The target was the YCII-related protein from Alphaproteobacteria.

Target sequence: MHYALLIHEPEAESYPEGEASPSWHAILDAHGQYGMQMGEAGVFVGGAGLKSATTATTVRVTPSGRTVHDGPFAETREQLGGLYMIDVPDLDAAIDWAKRLPIARNGSIEIRPMLPPPPQG

Starting minibinder sequence: MSDEELAARLFDEAFEEAKRRGLGAVEFFKILQEKVRETGSLDLYVFVLNNLKRIHDEFMRRRR

This is the structural model for those sequences.
Amino acid sequence: MHYALLIHEPEAESYPEGEASPSWHAILDAHGQYGMQMGEAGVFVGGAGLKSATTATTVRVTPSGRTVHDGPFAETREQLGGLYMIDVPDLDAAIDWAKRLPIARNGSIEIRPMLPPPPQG
Amino acid sequence: MSDEELAARLFDEAFEEAKRRGLGAVEFFKILQEKVRETGSLDLYVFVLNNLKRIHDEFMRRRR
């Protein structure tokens, strides 16, 4: 079963000095180790870290057309900072991995079942 | 030298050290990360982190 682990962090609270700070580097180091642990367990499908939400651009689709806005999808306390995709037997296993995911103390990990891959035939 | 070429050289150095010391993937990656950090290149550091699965798979392939 494939799950996405979506990492939401309050950037201003977690990284007050911004990217390249010691606290930001410490979290990135932990993610490297976490990724290798998932690889050793055979559950690692993929993942990526994202730059600050301040670098985001949003295209909105409305009944009247499409618009382009600087910034993330929404102004929220937490911003999407990255994701992992994992292949585990069930939700309980995905929760176990999410509990070990390196994240700032005020962040959250959203676990979302992924649509199944297309059948190979 | 491109980031990919430099990352590959640092991978090789970290791999040979890990092999010599009998280390697994997690400790190999710590060695790789230290070498990448020593370059002072944030772009290279982030590149490595966004290729974790590929790096893990290559480590396991070469350990065979």

All structures and binding effects described here were computed rather than measured, so experiments might show something different.

## Design 1: A25D and Y45F

Mutating the binder with A25D in helix 2 and Y45F in helix 3 gave a much poorer predicted binder than the starting sequence. Binder A25 had rested against target E40 and hydrogen-bonded to it through the backbone, while binder Y45 had touched target L28 and hydrogen-bonded to D29. The mutant could not be placed reliably on the target. Aspartate may have repelled E40, and phenylalanine lacked the hydroxyl for bonding to D29, but these effects could not be separated.

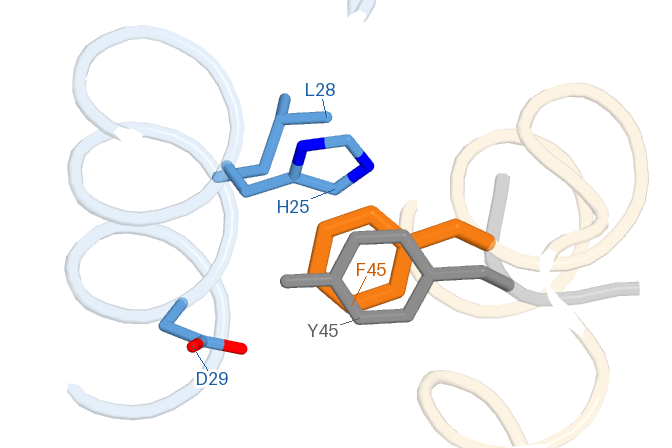
Y45F is shown with the old side chain in gray, the new one in orange, and target H25, L28 and D29 in blue. Only one of the repeated predictions is pictured each time, with dashes for its possible hydrogen bonds; the text goes by what most predictions agree on, which may be fewer bonds.

## Design 2: K53R

K53R, in helix 3, came out behind the parent sequence, meaning the best design so far. The lysine had lain against target F44 and V45, whereas the arginine mutant had no dependable placement. Since the positive charge was preserved, side-chain shape probably mattered here.

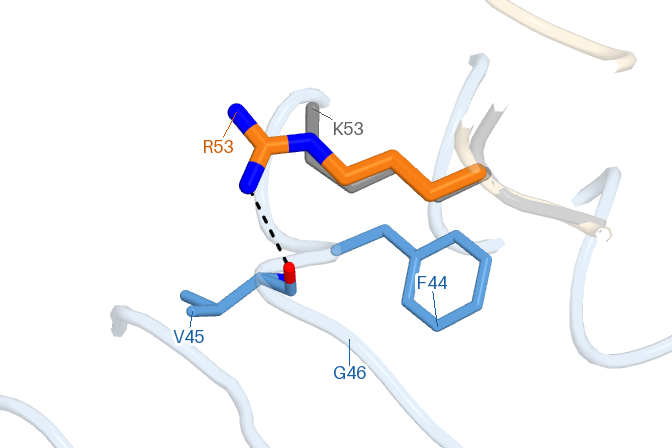
K53R is shown beside target F44, V45 and G46.

## Design 3: A25V

With A25V, the design was about level with the parent sequence in the prediction. Valine still touched target E40, but the backbone hydrogen bond to it disappeared, as did the contact between binder V26 and target Q37. The extra bulk seemed to be tolerated without benefit, and alanine stayed.

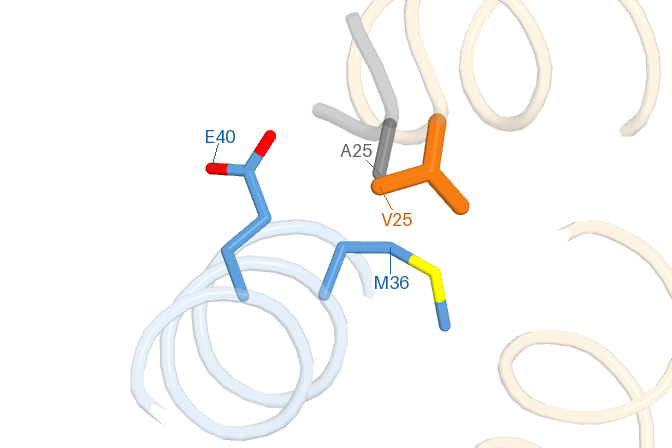
A25V appears with target M36 and E40.

## Design 4: L52I

The helix 3 mutation L52I was inferior by the score. Leucine had nestled against target G32, M36 and F44, a largely nonpolar patch. Isoleucine is equally large and similarly hydrophobic, yet the mutant's position on the target was uncertain, leaving no new contacts to explain the decline.

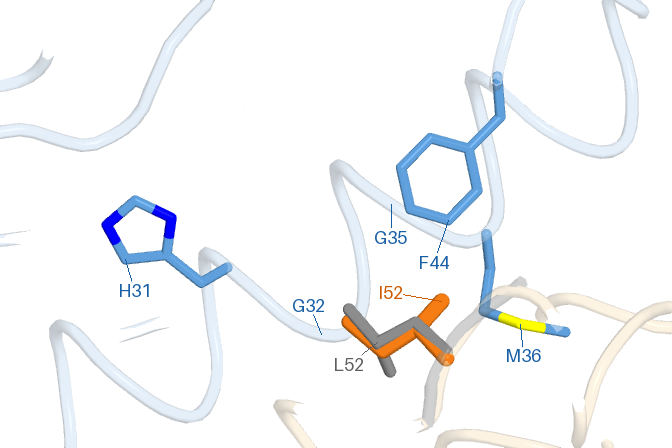
L52I is drawn among target H31, G32, G35, M36 and F44.

## Design 5: L42Q

L42Q, in helix 3, left predicted binding essentially unchanged and was not kept. Glutamine leaned on target W24 as leucine had, suggesting that this contact did not require a strongly hydrophobic side chain.

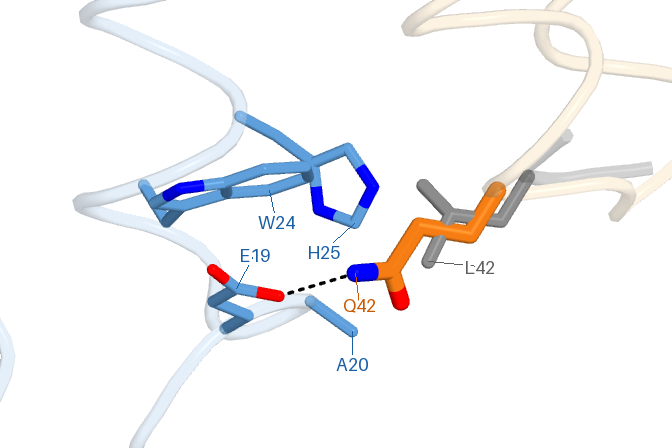
L42Q is shown near target E19, A20, W24 and H25.

## Design 6: L42K and Y45P

Combining L42K with Y45P produced a near tie with the parent sequence in the prediction. Binder K42 gave up the contact with target W24, and binder P45 only grazed target L28, without tyrosine's hydrogen bonds to D29. Elsewhere, binder K53 parted from target V45, binder H56 lost its bond to target G39, and binder F29 reached target Q33.

The contacts did not explain why so many losses cost so little, especially as proline tends to disrupt helices. Neither mutation was retained.

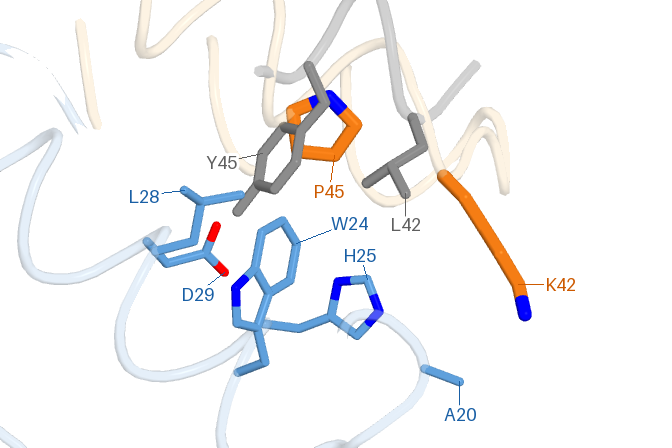
Y45P and L42K appear with target A20, W24, H25, L28 and D29.

## Design 7: Y45K

Y45K came out ahead in the prediction and became the new parent sequence. Tyrosine had touched target L28 and hydrogen-bonded to D29; lysine instead formed a salt bridge with D29 and a hydrogen bond to target H25. Binder R37 lost its own salt bridge to D29, and binder H56 lost its bond to the backbone of target E40. A flexible, positively charged side chain beside the target's aspartate apparently outweighed those losses.

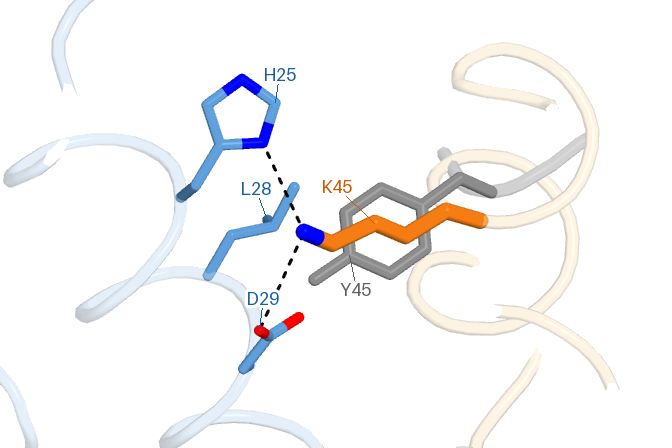
Y45K is shown alongside target H25, L28 and D29.

## Design 8: L52V

Adding L52V made little difference to predicted binding, so leucine remained. Valine preserved the contacts with target M36 and F44 and touched target G35 in place of G32. The patch evidently accepted a smaller hydrophobic residue. Valine branches next to the backbone just as isoleucine does, so branching alone could not account for the L52I result, which also came from a different parent sequence.

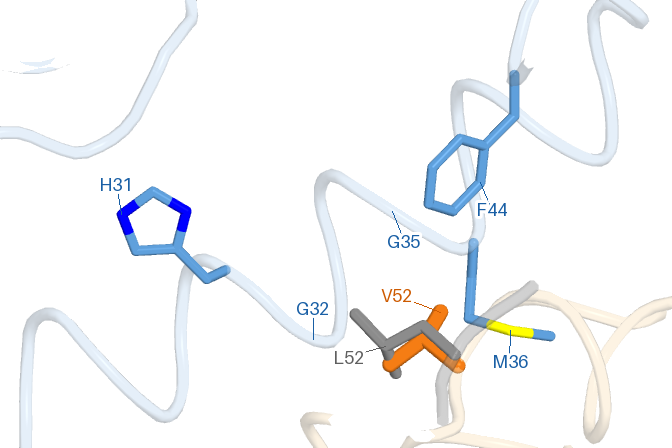
L52V is drawn with target H31, G32, G35, M36 and F44.

## Design 9: K53G

K53G fell far behind the parent sequence in the prediction. Glycine removed the entire side chain that had met target F44 and V45, and no reliable complex emerged. Its flexibility may also have destabilized helix 3, adding to the cost of the lost packing.

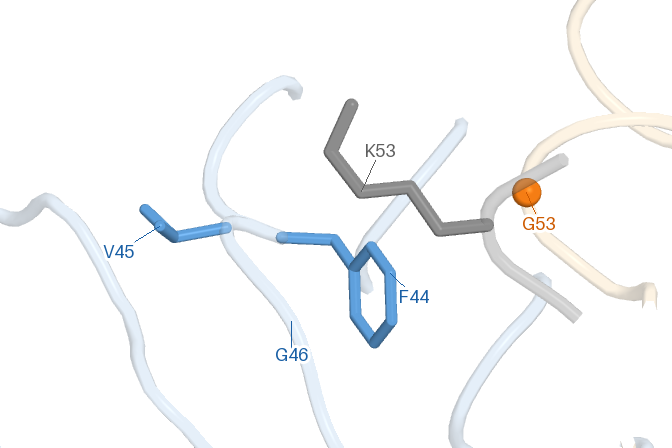
K53G appears next to target F44, V45 and G46.

## Design 10: K53A

K53A yielded a poorer predicted binder than the parent sequence. Alanine kept lysine's contact with target F44 but no longer reached target V45, and binder L52 separated from F44. Since alanine suits helices well, the result suggested that lysine's long side chain was contributing to the interface itself.

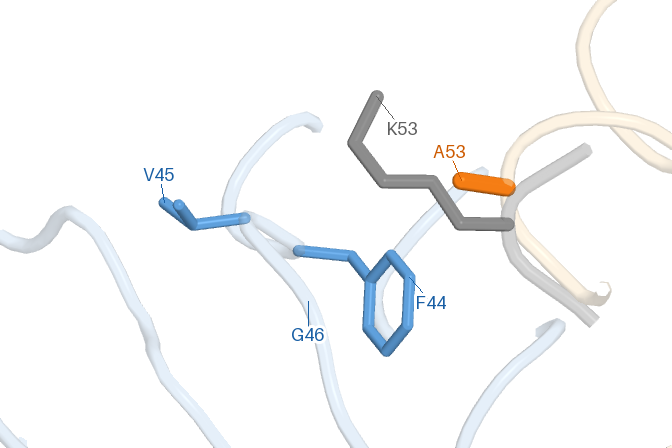
K53A is shown with target F44, V45 and G46.

## Design 11: L42V and E58K

The helix 3 pair L42V and E58K was superior by the score, and both mutations joined Y45K in the parent sequence. Where leucine had touched target W24, valine also touched target H25. Binder H56 regained its hydrogen bond to the backbone of target E40.

Binder position 58 made no lasting contact with the target as either glutamate or lysine, although reversing a charge can act at a distance or alter helix stability. The gain therefore could not be assigned to either mutation alone.

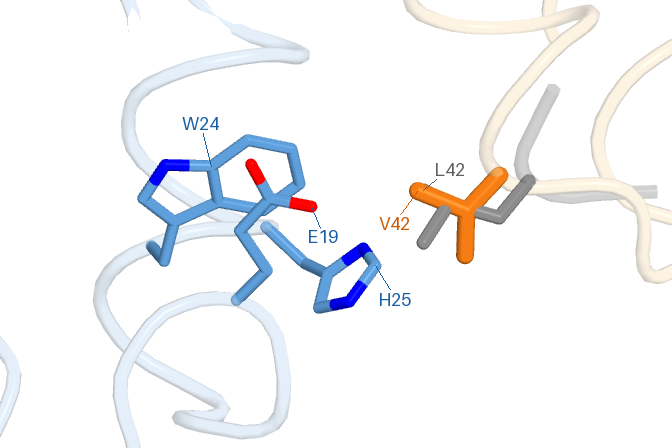
L42V is drawn near target E19, W24 and H25.

## Design 12: K53F

The design carrying K53F came out behind in the prediction. Phenylalanine met target F44 but, like alanine, missed target V45. Other contacts also lapsed: binder V42 with target H25, binder L52 with target F44, and binder H56 with the backbone of target G39. A rigid aromatic ring apparently could not stand in for lysine's slender, flexible chain.

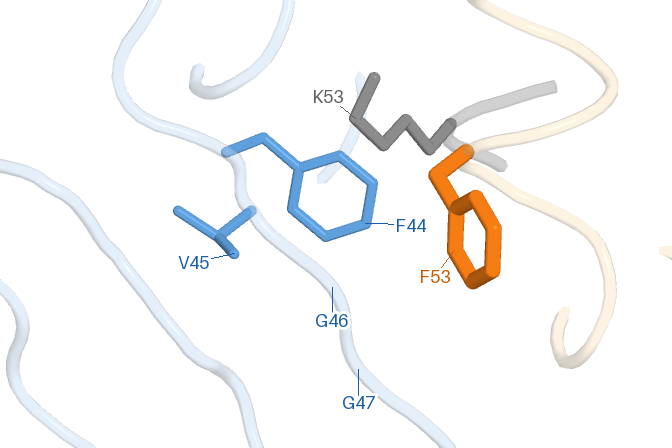
K53F appears beside target F44, V45, G46 and G47.

## Design 13: Q33N and L52D

Together, the binder mutations Q33N and L52D were far inferior by the score. Binder Q33, in helix 2, had hydrogen-bonded to the target's own Q33 and to the backbone of target D29, while binder L52 had covered target G32, M36 and F44. The mutant's arrangement on the target remained unresolved. Burying aspartate in that nonpolar patch was a plausible cause, but the shorter asparagine might also have fallen short of its partners.

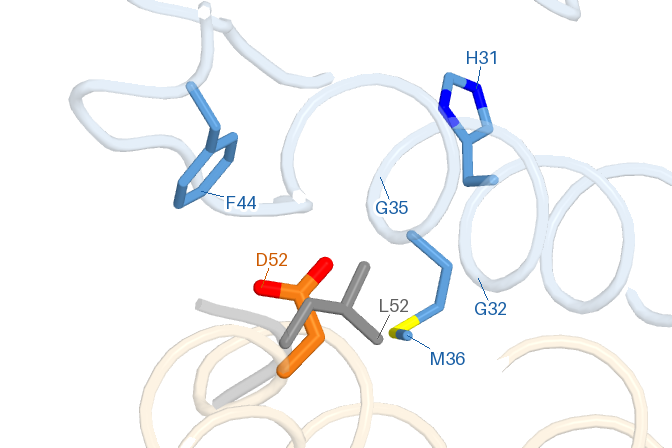
L52D is shown among target H31, G32, G35, M36 and F44.

## Design 14: H56F

H56F, in helix 3, made a much better predicted binder and was carried forward. Histidine had touched target M36 and G39, with hydrogen bonds to the G39 backbone and to target E40. Phenylalanine gave up those bonds and lay across M36, G39 and E40. Meanwhile, the backbones of binder A25 and V26 gained hydrogen bonds to E40, and binder V42 lost contact with target W24.

The nonpolar ring probably suited the surface formed by methionine and glycine, and may have freed E40 to engage helix 2. A side chain could thus be worth replacing even when it made hydrogen bonds, which must repay the cost of pulling polar groups out of water.

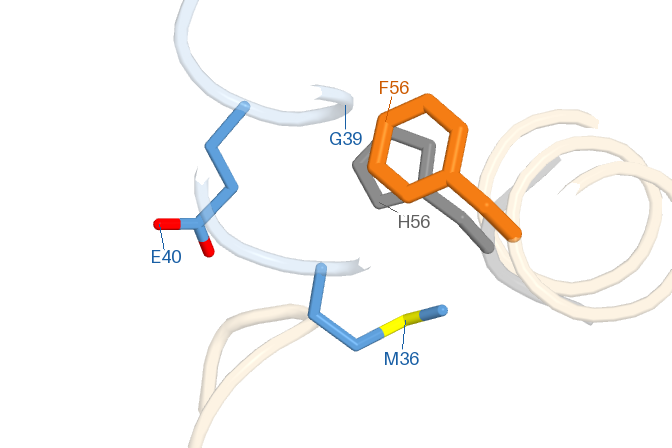
H56F is drawn against target M36, G39 and E40.

## Design 15: N50S and K53E

N50S with K53E came out far behind the new parent sequence in the prediction. Binder N50, in helix 3, had hydrogen-bonded to the backbone of target G49, whereas the shorter serine found no stable partner. Binder E53 retained target F44 but lost lysine's contacts with target V45 and G46. Binder V46 and L52 also drew away from target W24 and F44, respectively, although binder F29 picked up target Q33. Either mutation, or both, could have caused the decline.

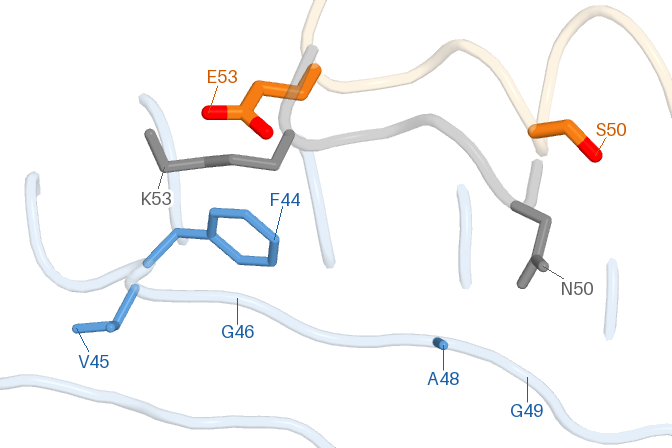
K53E and N50S appear with target F44, V45, G46, A48 and G49.

## Design 16: A25V

Tried on the updated parent sequence, A25V was again about even by the score and was not adopted. Valine maintained alanine's packing against target E40, but the backbones of binder residues 25 and 26 no longer hydrogen-bonded to it. The added nonpolar surface may have compensated, or those bonds may have contributed little.

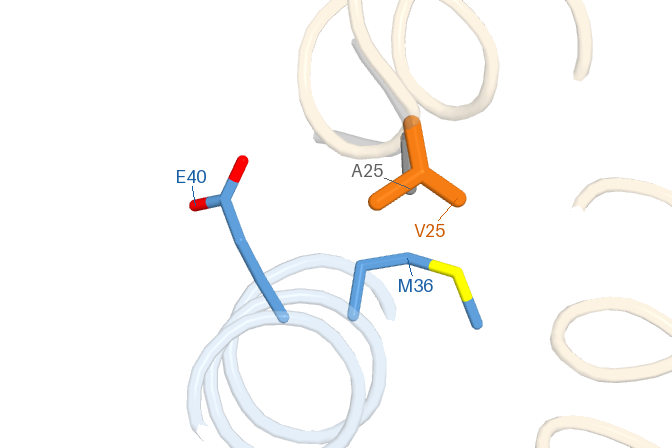
A25V is shown next to target M36 and E40.

## Design 17: F29Y

F29Y, in helix 2, resulted in a poorer predicted binder. Tyrosine preserved phenylalanine's contacts with target G32 and M36 and added target Q33, so the contacts alone did not explain the outcome. One possibility was that the new hydroxyl became partly buried without a hydrogen-bonding partner.

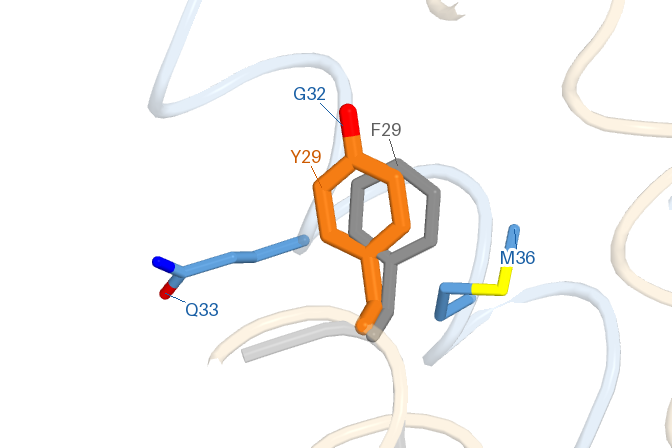
F29Y is drawn beside target G32, Q33 and M36.

## Design 18: K45E

The charge reversal K45E was inferior to the parent sequence by the score. Glutamate still hydrogen-bonded to target H25 and now touched target L28, but it replaced the salt bridge to target D29 with a close approach of negative charges. That repulsion was the likeliest cause.

Binder R37 moved in to pair with D29 and touch H25, without restoring predicted binding. Binder Q33 traded its hydrogen bond to D29 for packing, binder V42 left H25, and binder V26 lost its backbone bond to target E40.

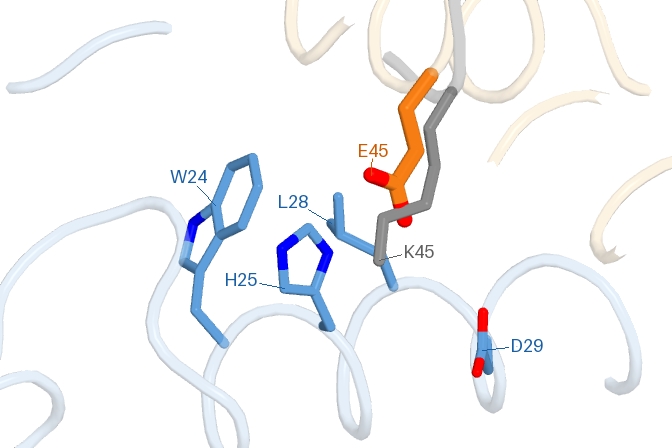
K45E appears alongside target W24, H25, L28 and D29.

## The final sequence

Design 14 was the best overall. It carried L42V, Y45K, H56F and E58K, and it came out far ahead of the starting sequence in the prediction, with a confidently modelled interface.

Final sequence: MSDEELAARLFDEAFEEAKRRGLGAVEFFKILQEKVRETGSVDLKVFVLNNLKRIFDKFMRRRR

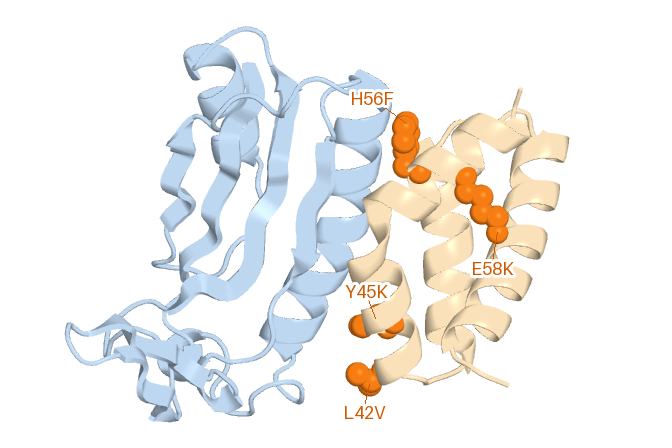
The whole final complex is shown with the target in pale blue, the binder in pale orange, and the side chains changed from the start as orange spheres.

## What the predictions favored

The predictions favored nonpolar side chains from binder helices 2 and 3 around target M36. Phenylalanine at binder position 56 gave the largest gain, working alongside binder V26, F29 and L52. Position 52 accepted leucine or valine, while isoleucine there and tyrosine at position 29 fared worse.

The favored interface also relied on binder K45 and K53, apparently for different reasons. K45 supplied a positive charge opposite target D29, whereas K53 laid a long, slim chain along target F44, V45 and G46, and no tested replacement matched it. Binder Q33, N50 and the backbones of A25 and V26 added hydrogen bonds whose individual value was not established. Positions 25 and 42 were more permissive, and K58 had no steady partner on the target.

The predictions argued against glutamate at binder position 45 and against shortening or enlarging the side chain at position 53. Acidic residues at binder positions 25, 52 and 53 also looked worth avoiding, although each was tested only alongside another mutation.